Shaping a minibinder against 6-carboxy-5,6,7,8-tetrahydropterin synthase

The starting design is a 69-residue minibinder that lays three strands, a loop and part of a helix against 6-carboxy-5,6,7,8-tetrahydropterin synthase from Flammeovirgaceae. All structures and outcomes described here are computational predictions, and none has been measured experimentally.

Target sequence: MKIFKSYTFEAAHFLPHMPEGHPCRRIHGHSWKMELHFDGELVMPYEWLIDFHEIDTAVDPIYKILDHNFLNEVEGLENPTSEVISIWVWNKVKAKLPALYKVVIFETPEAGSEYLGE

Starting binder sequence: QKKYRIFVVKQGYDEDENLYIYLALLVEYDEDNRFDLEEVKEGTVKGKSRKDARRKAKKKFEKEIKKLQ

The two are predicted to dock like this:
Amino acid sequence: MKIFKSYTFEAAHFLPHMPEGHPCRRIHGHSWKMELHFDGELVMPYEWLIDFHEIDTAVDPIYKILDHNFLNEVEGLENPTSEVISIWVWNKVKAKLPALYKVVIFETPEAGSEYLGE
Amino acid sequence: QKKYRIFVVKQGYDEDENLYIYLALLVEYDEDNRFDLEEVKEGTVKGKSRKDARRKAKKKFEKEIKKLQ
Repeated sequence: MKIFKSYTFEAAHFLPHMPEGHPCRRIHGHSWKMELHFDGELVMPYEWLIDFHEIDTAVDPIYKILDHNFLNEVEGLENPTSEVISIWVWNKVKAKLPALYKVVIFETPEAGSEYLGE
Repeated sequence: QKKYRIFVVKQGYDEDENLYIYLALLVEYDEDNRFDLEEVKEGTVKGKSRKDARRKAKKKFEKEIKKLQ
């Protein structure tokens, strides 16, 4: 069985290794979306994979770090591409929620990154 | 209401001085919309920690900060 949960957060970032004049080199904000995807067996007696509230509880600490923040000051996010953010989210959540198999980070509605834990 | 903040971003380590290298940014932002951001100044500082680097950056940008107040 596969389930997912998504979260929208507001955060500013820039990409420090881009050339001067590149739009991403300047500090700017996005409405980001992150999706957490889980794969596993239904659990009796509820016949769900995971309680969505349990997912929310595990995610809440990292959501509070990301939301309304400047990502470049977060440890491990000094170069905060959607790829780097997806890996960072995985590393914070996977141990708490072992059924996690994919993290998706949307920088904009049209563009994002998928990380499968490799 | 316009506010300012100093951000410091770790870039590397100076082995000769035993200090981390940070890119420091002086940023002006709108209190009512935190994503209305503009970089005022940037520079490099070296510090033992992010806190140390932020303190040094505040001193480095002292003139620019006065212009924002």

The binder's strands present a hydrophobic face, made of F7, V9, L23, L25, V27 and L37, to a target surface built around the loop residues F14, I27 and F70. Binder F35 reaches from a loop to target E10, A11 and G29. Target E73 forms salt bridges with binder R5 and R54 and hydrogen bonds with the backbone of V8, while its own backbone is held by R50. Binder E42 pairs with target R25. Each variant is built on the running best and compared with it.

The F35L variant is predicted to bind the target more avidly than the starting design. The loop residue keeps its packing against target E10 and A11 and exchanges G29 for A12. A branched aliphatic side chain may fit this stretch of target strand more closely than a rigid ring. F35L is carried forward.

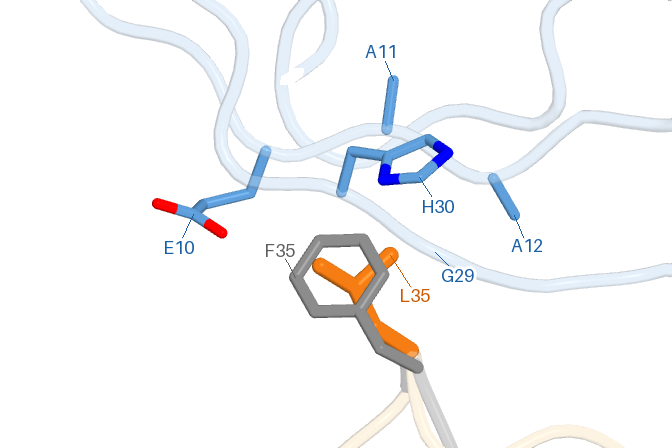
F35L beside target E10, A11, A12, G29 and H30, with the old side chain in gray, the new one in orange and target residues in blue. The close-ups each come from a single predicted structure, whose polar contacts are dashed; some don't hold up in repeat predictions, and the text doesn't count them.

If the binder is edited by I6K, it is predicted to bind much less strongly. I6, in the first strand, only grazes target E73, yet the variant has no reliable bound position. So marginal a contact does not explain the loss. Isoleucine favors strand structure and may support the binder's own fold, so I6 stays.

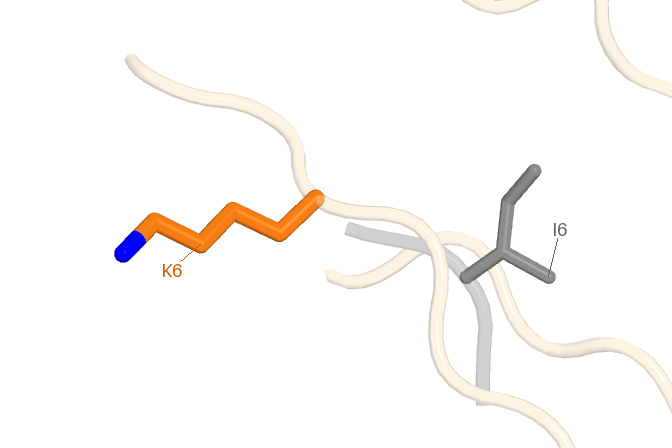
I6K, with the variant laid onto the earlier design's pose and no target residue near enough to draw.

With L35F and R50F together, the binder is expected to bind far less avidly. The model can no longer place it with confidence. Because L35F simply restores the original residue, this is the starting design with R50F alone, which points to the helix position. R50 packs against target E73 and donates a hydrogen bond to its backbone, something phenylalanine's side chain cannot do. Neither mutation is kept.

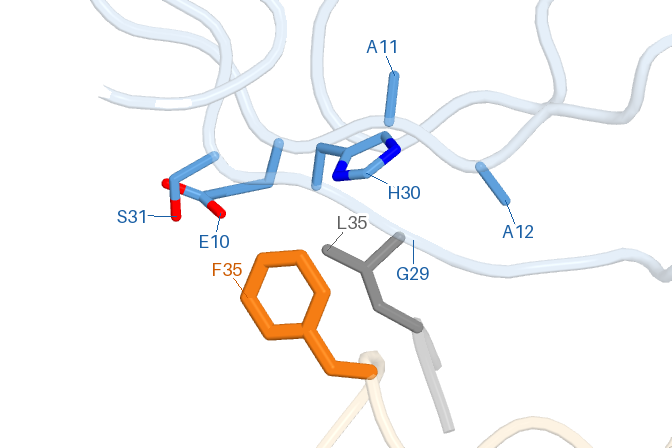
L35F beside target E10, A11, A12, G29, H30 and S31.

According to the structural model, combining V8A and K10R increases binding. These first-strand positions keep their roles: the backbone of residue 8 bonds to target E73, and residue 10 brushes target E78. Elsewhere, binder L25 gains target F70 and L35 gains target H68, while F7 and V27 lose their packing on target I27. The sheet may be settling a little differently, though neither mutation can be credited alone. Both join the running best.

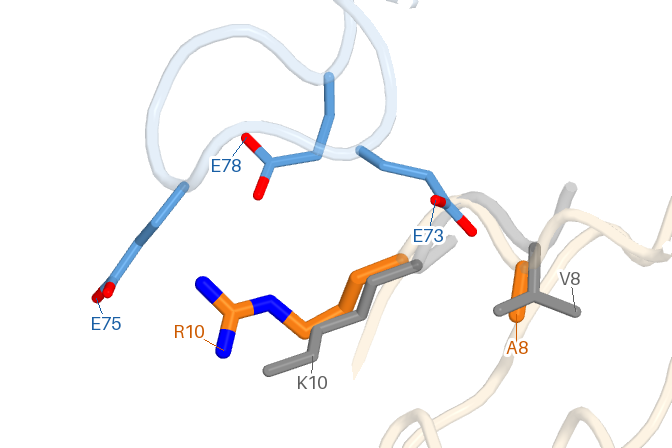
V8A and K10R near target E73, E75 and E78.

Under the L37M variant, interaction with the target is expected to be favored. In the third strand, methionine keeps leucine's contact with target I27 and adds A12, although binder V9 loses target F14. The longer, unbranched side chain probably reaches nonpolar surface that leucine cannot. M37 is retained.

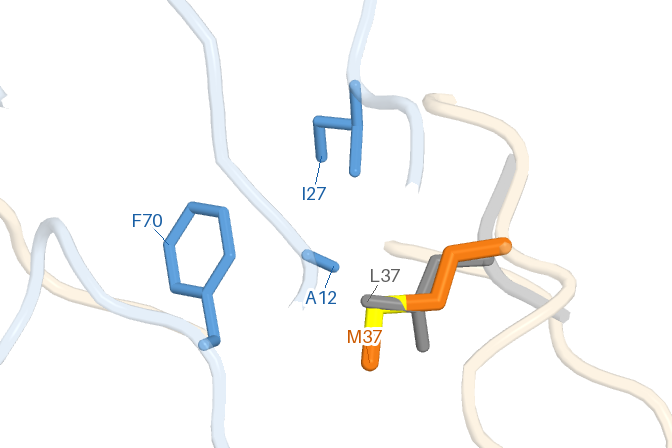
L37M beside target A12, I27 and F70.

The L23Y variant is predicted to bind far less avidly than the running best. Tyrosine packs against target F14 from the second strand, as leucine does. Binder F7 regains target I27 and L35 loses target H68, modest changes that hardly account for the drop. The ring and its hydroxyl may be awkward to accommodate here, and L23 remains.

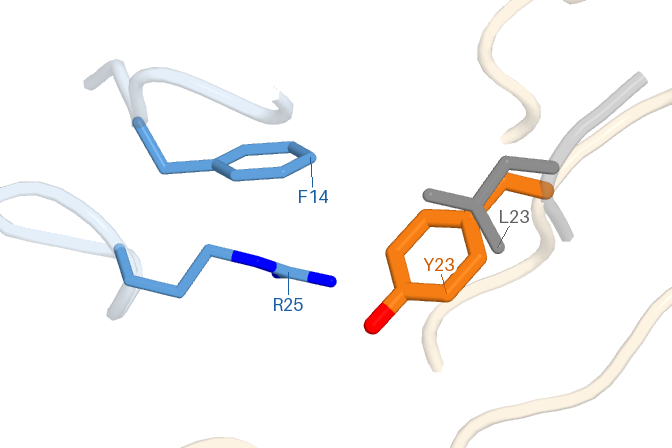
L23Y beside target F14 and R25.

If the binder is edited by R10T, it is predicted to bind less strongly. Both residues make only glancing contact with target E78, so the contacts offer no clear explanation. A positive charge may help at a distance, since this part of the target is acidic. R10 stays.

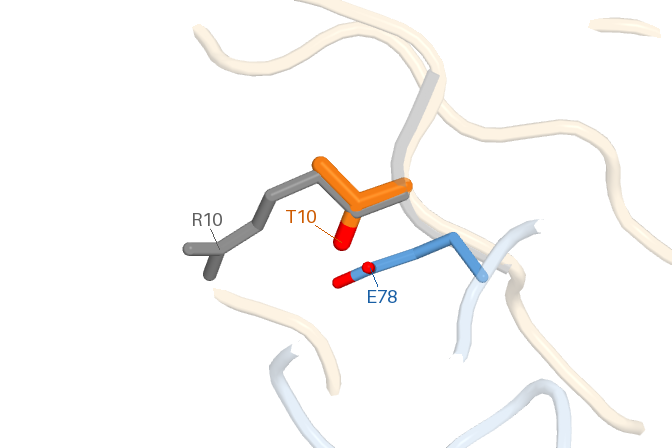
R10T near target E78.

With V9F, V27L and R54K, the binder is expected to bind much less avidly. It shifts on the target. F9 meets target F14 and F70 but gives up N72 and E78, L27 packs on target I27 and F70, and K54 lacks arginine's salt bridge to target E73. Binder A8 also loses its bond to E73, L25 loses target F14, and L35 loses target E10. New contacts, including binder Q11 with target R25 and binder R34 with target D67, apparently do not compensate. Added bulk may lever the sheet out of place, but the three mutations cannot be separated, and all are discarded.

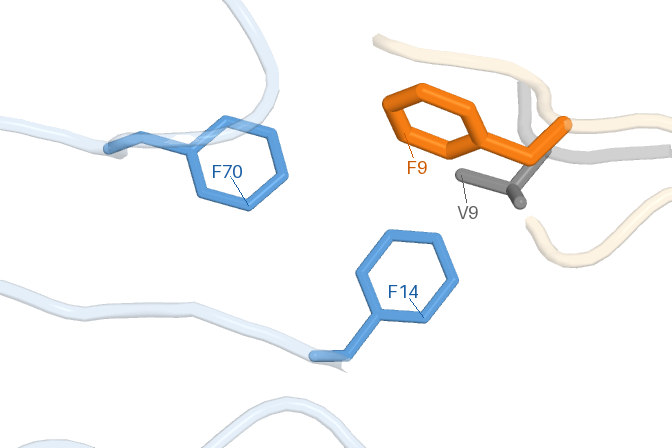
V9F beside target F14 and F70, with the old binder laid onto the new pose.

According to the structural model, L25Y sharply decreases binding. L25, in the second strand, packs against both target F14 and F70, whereas the tyrosine variant finds no convincing placement. A space bordered by two phenylalanines probably has little room for another ring and no partner for a hydroxyl. Leucine is kept.

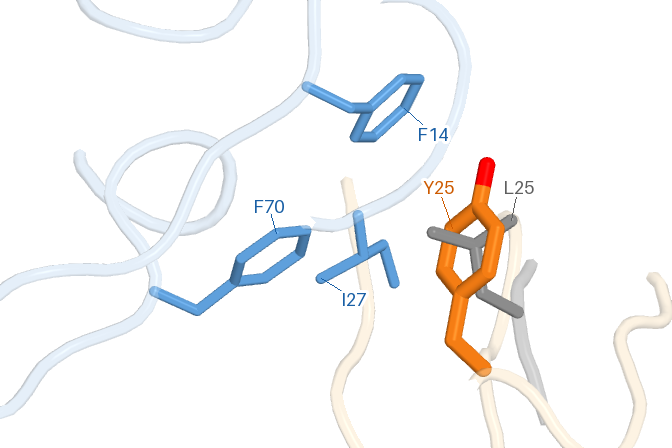
L25Y beside target F14, I27 and F70.

Under the variant combining A8V, L35F and M37F, interaction is expected to be disfavored. V8 keeps the backbone bond to target E73, and F37 still meets target A12 and I27, but F35 holds only target H68, losing E10 and A11. Binder L25 leaves target F70, while F7 and V9 regain target I27 and F14, respectively. The result agrees with the earlier preference for leucine at 35, without isolating it. The running best is unchanged.

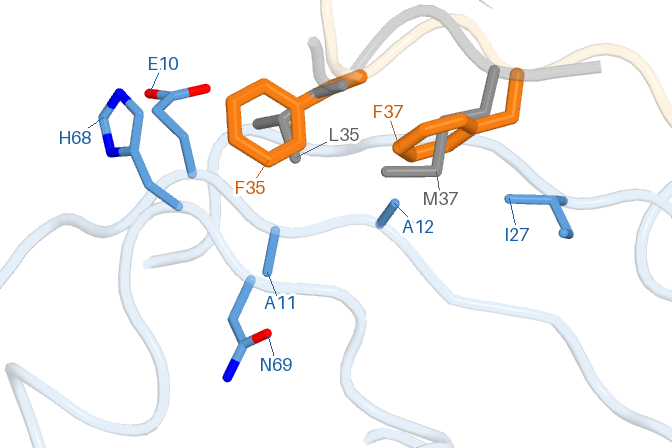
L35F and M37F beside target E10, A11, A12, I27, H68 and N69.

The V9I variant is predicted to bind less avidly than the running best. Isoleucine keeps target F70, N72 and E78 and adds F14, and binder E39 gains a salt bridge to target R25. These gains do not explain the outcome, though the extra methyl group may crowd a snug site. More contacts need not mean a better fit, and V9 stays.

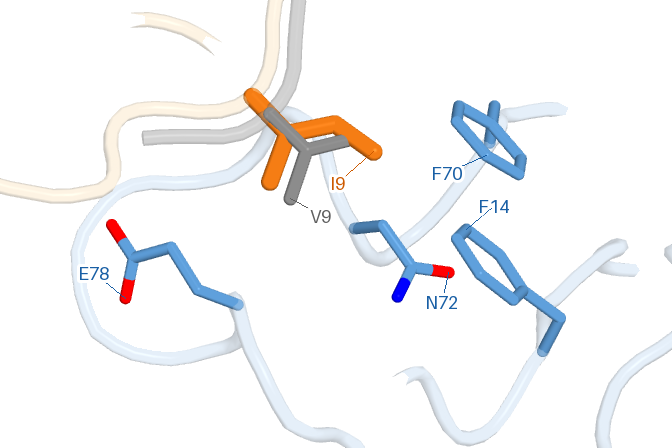
V9I beside target F14, F70, N72 and E78.

If the binder is edited by E42I, it is predicted to bind much less strongly. The third strand loses its salt bridge to target R25, and the bound arrangement becomes uncertain. Isoleucine cannot balance arginine's charge, so the pair plausibly helps fix this edge of the sheet. E42 is retained.

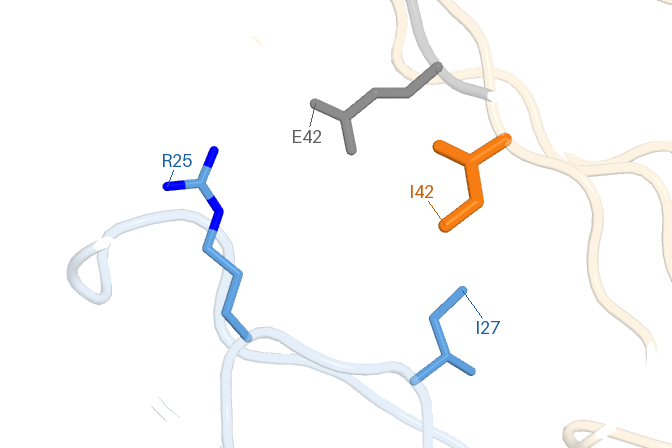
E42I beside target R25 and I27.

With F7A, E39M and R54K, the binder is expected to bind more avidly. E39 scarcely reaches target R25, whereas M39 packs from the third strand against target F14 and I27. A7 still meets target F70 and E73, and here K54 preserves the salt bridge to E73, so lysine can fill that role. Binder R5 renews its pairing with E73, V27 regains target I27, and M37 takes up target F70 as V9 releases it. Extended hydrophobic packing is a plausible cause, but the gain belongs to the set, and all three are carried forward.

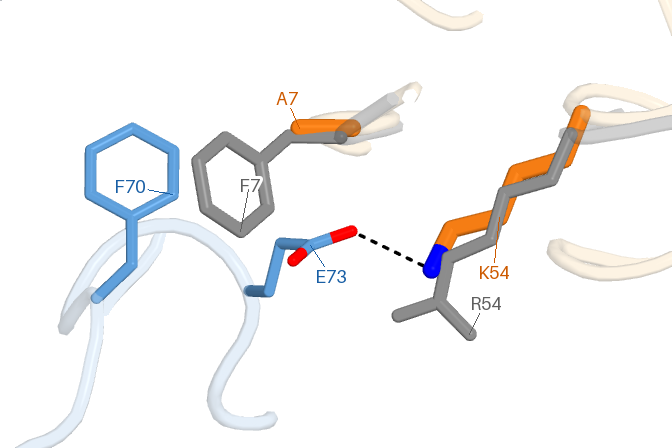
F7A and R54K beside target F70 and E73.

According to the structural model, the combination of K3R, Y13F and E31S leaves binding essentially unaffected. These first-strand and loop positions make no lasting contact with the target before or after, which probably explains their tolerance. The mutations are not adopted.

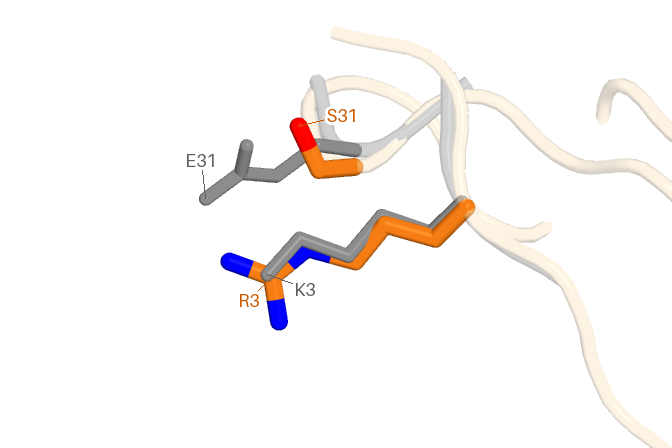
K3R and E31S, with no target residue near enough to draw.

Under the M37Y variant, interaction is expected to be disfavored. Tyrosine touches the same target residues as methionine, A12, I27 and F70, so the contacts alone do not distinguish them. The site probably prefers a flexible chain to a stiff ring, consistent with the variant containing M37F. M37 stays.

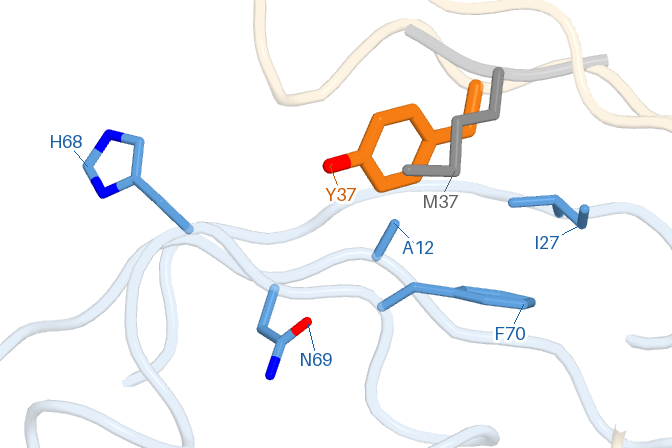
M37Y beside target A12, I27, H68, N69 and F70.

The variant with Y4W, E28Q and A57G is predicted to bind about as well as the running best. These positions, in the first strand, second strand and helix, have no steady contact with the target in either form. Binder V27 loses its packing on target I27 at little apparent cost. The running best stands.

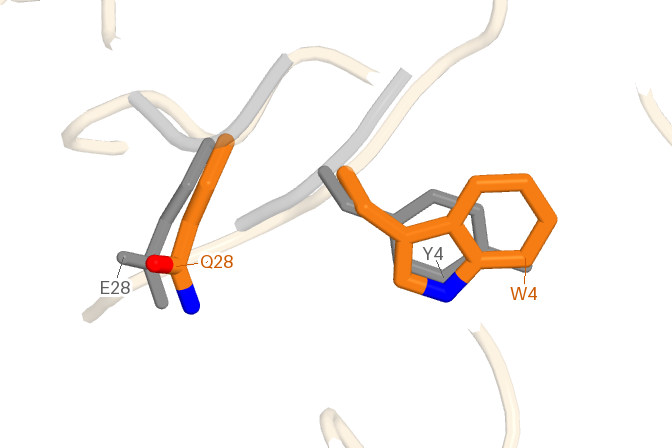
Y4W and E28Q, with no target residue near enough to draw.

The best design overall carries F7A, V8A, K10R, F35L, L37M, E39M and R54K. Its interface is modelled with confidence, and it is predicted to bind far better than the starting design.

Final binder sequence: QKKYRIAAVRQGYDEDENLYIYLALLVEYDEDNRLDMEMVKEGTVKGKSRKDAKRKAKKKFEKEIKKLQ

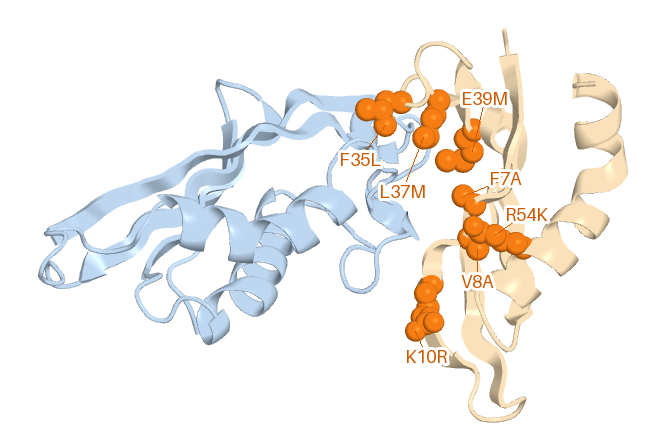
The final complex, with the target in pale blue, the binder in pale orange and side chains that differ from the start as orange spheres.

For this target, the predictions favor an aliphatic face over F14, I27 and F70. On the binder, that means leucines at 23 and 25, methionine at 37, and valine at 9 beside target N72 and E78, with leucine at 35 against target E10, A11 and H68. Alanines at 7 and 8 and methionine at 39 suit this face, though their support comes only from combined mutations.

The predictions also favor polar anchors around that face. Target E73 is held by binder R5, R50, a basic residue at 54 and the backbone of residue 8, while target R25 calls for glutamate at 42. I6 and a basic residue at 10 are worth keeping despite their slight contacts. The changes to avoid are aromatic rings at 23, 25, 35 and 37, extra bulk at 9, and hydrophobic replacements for E42 or R50.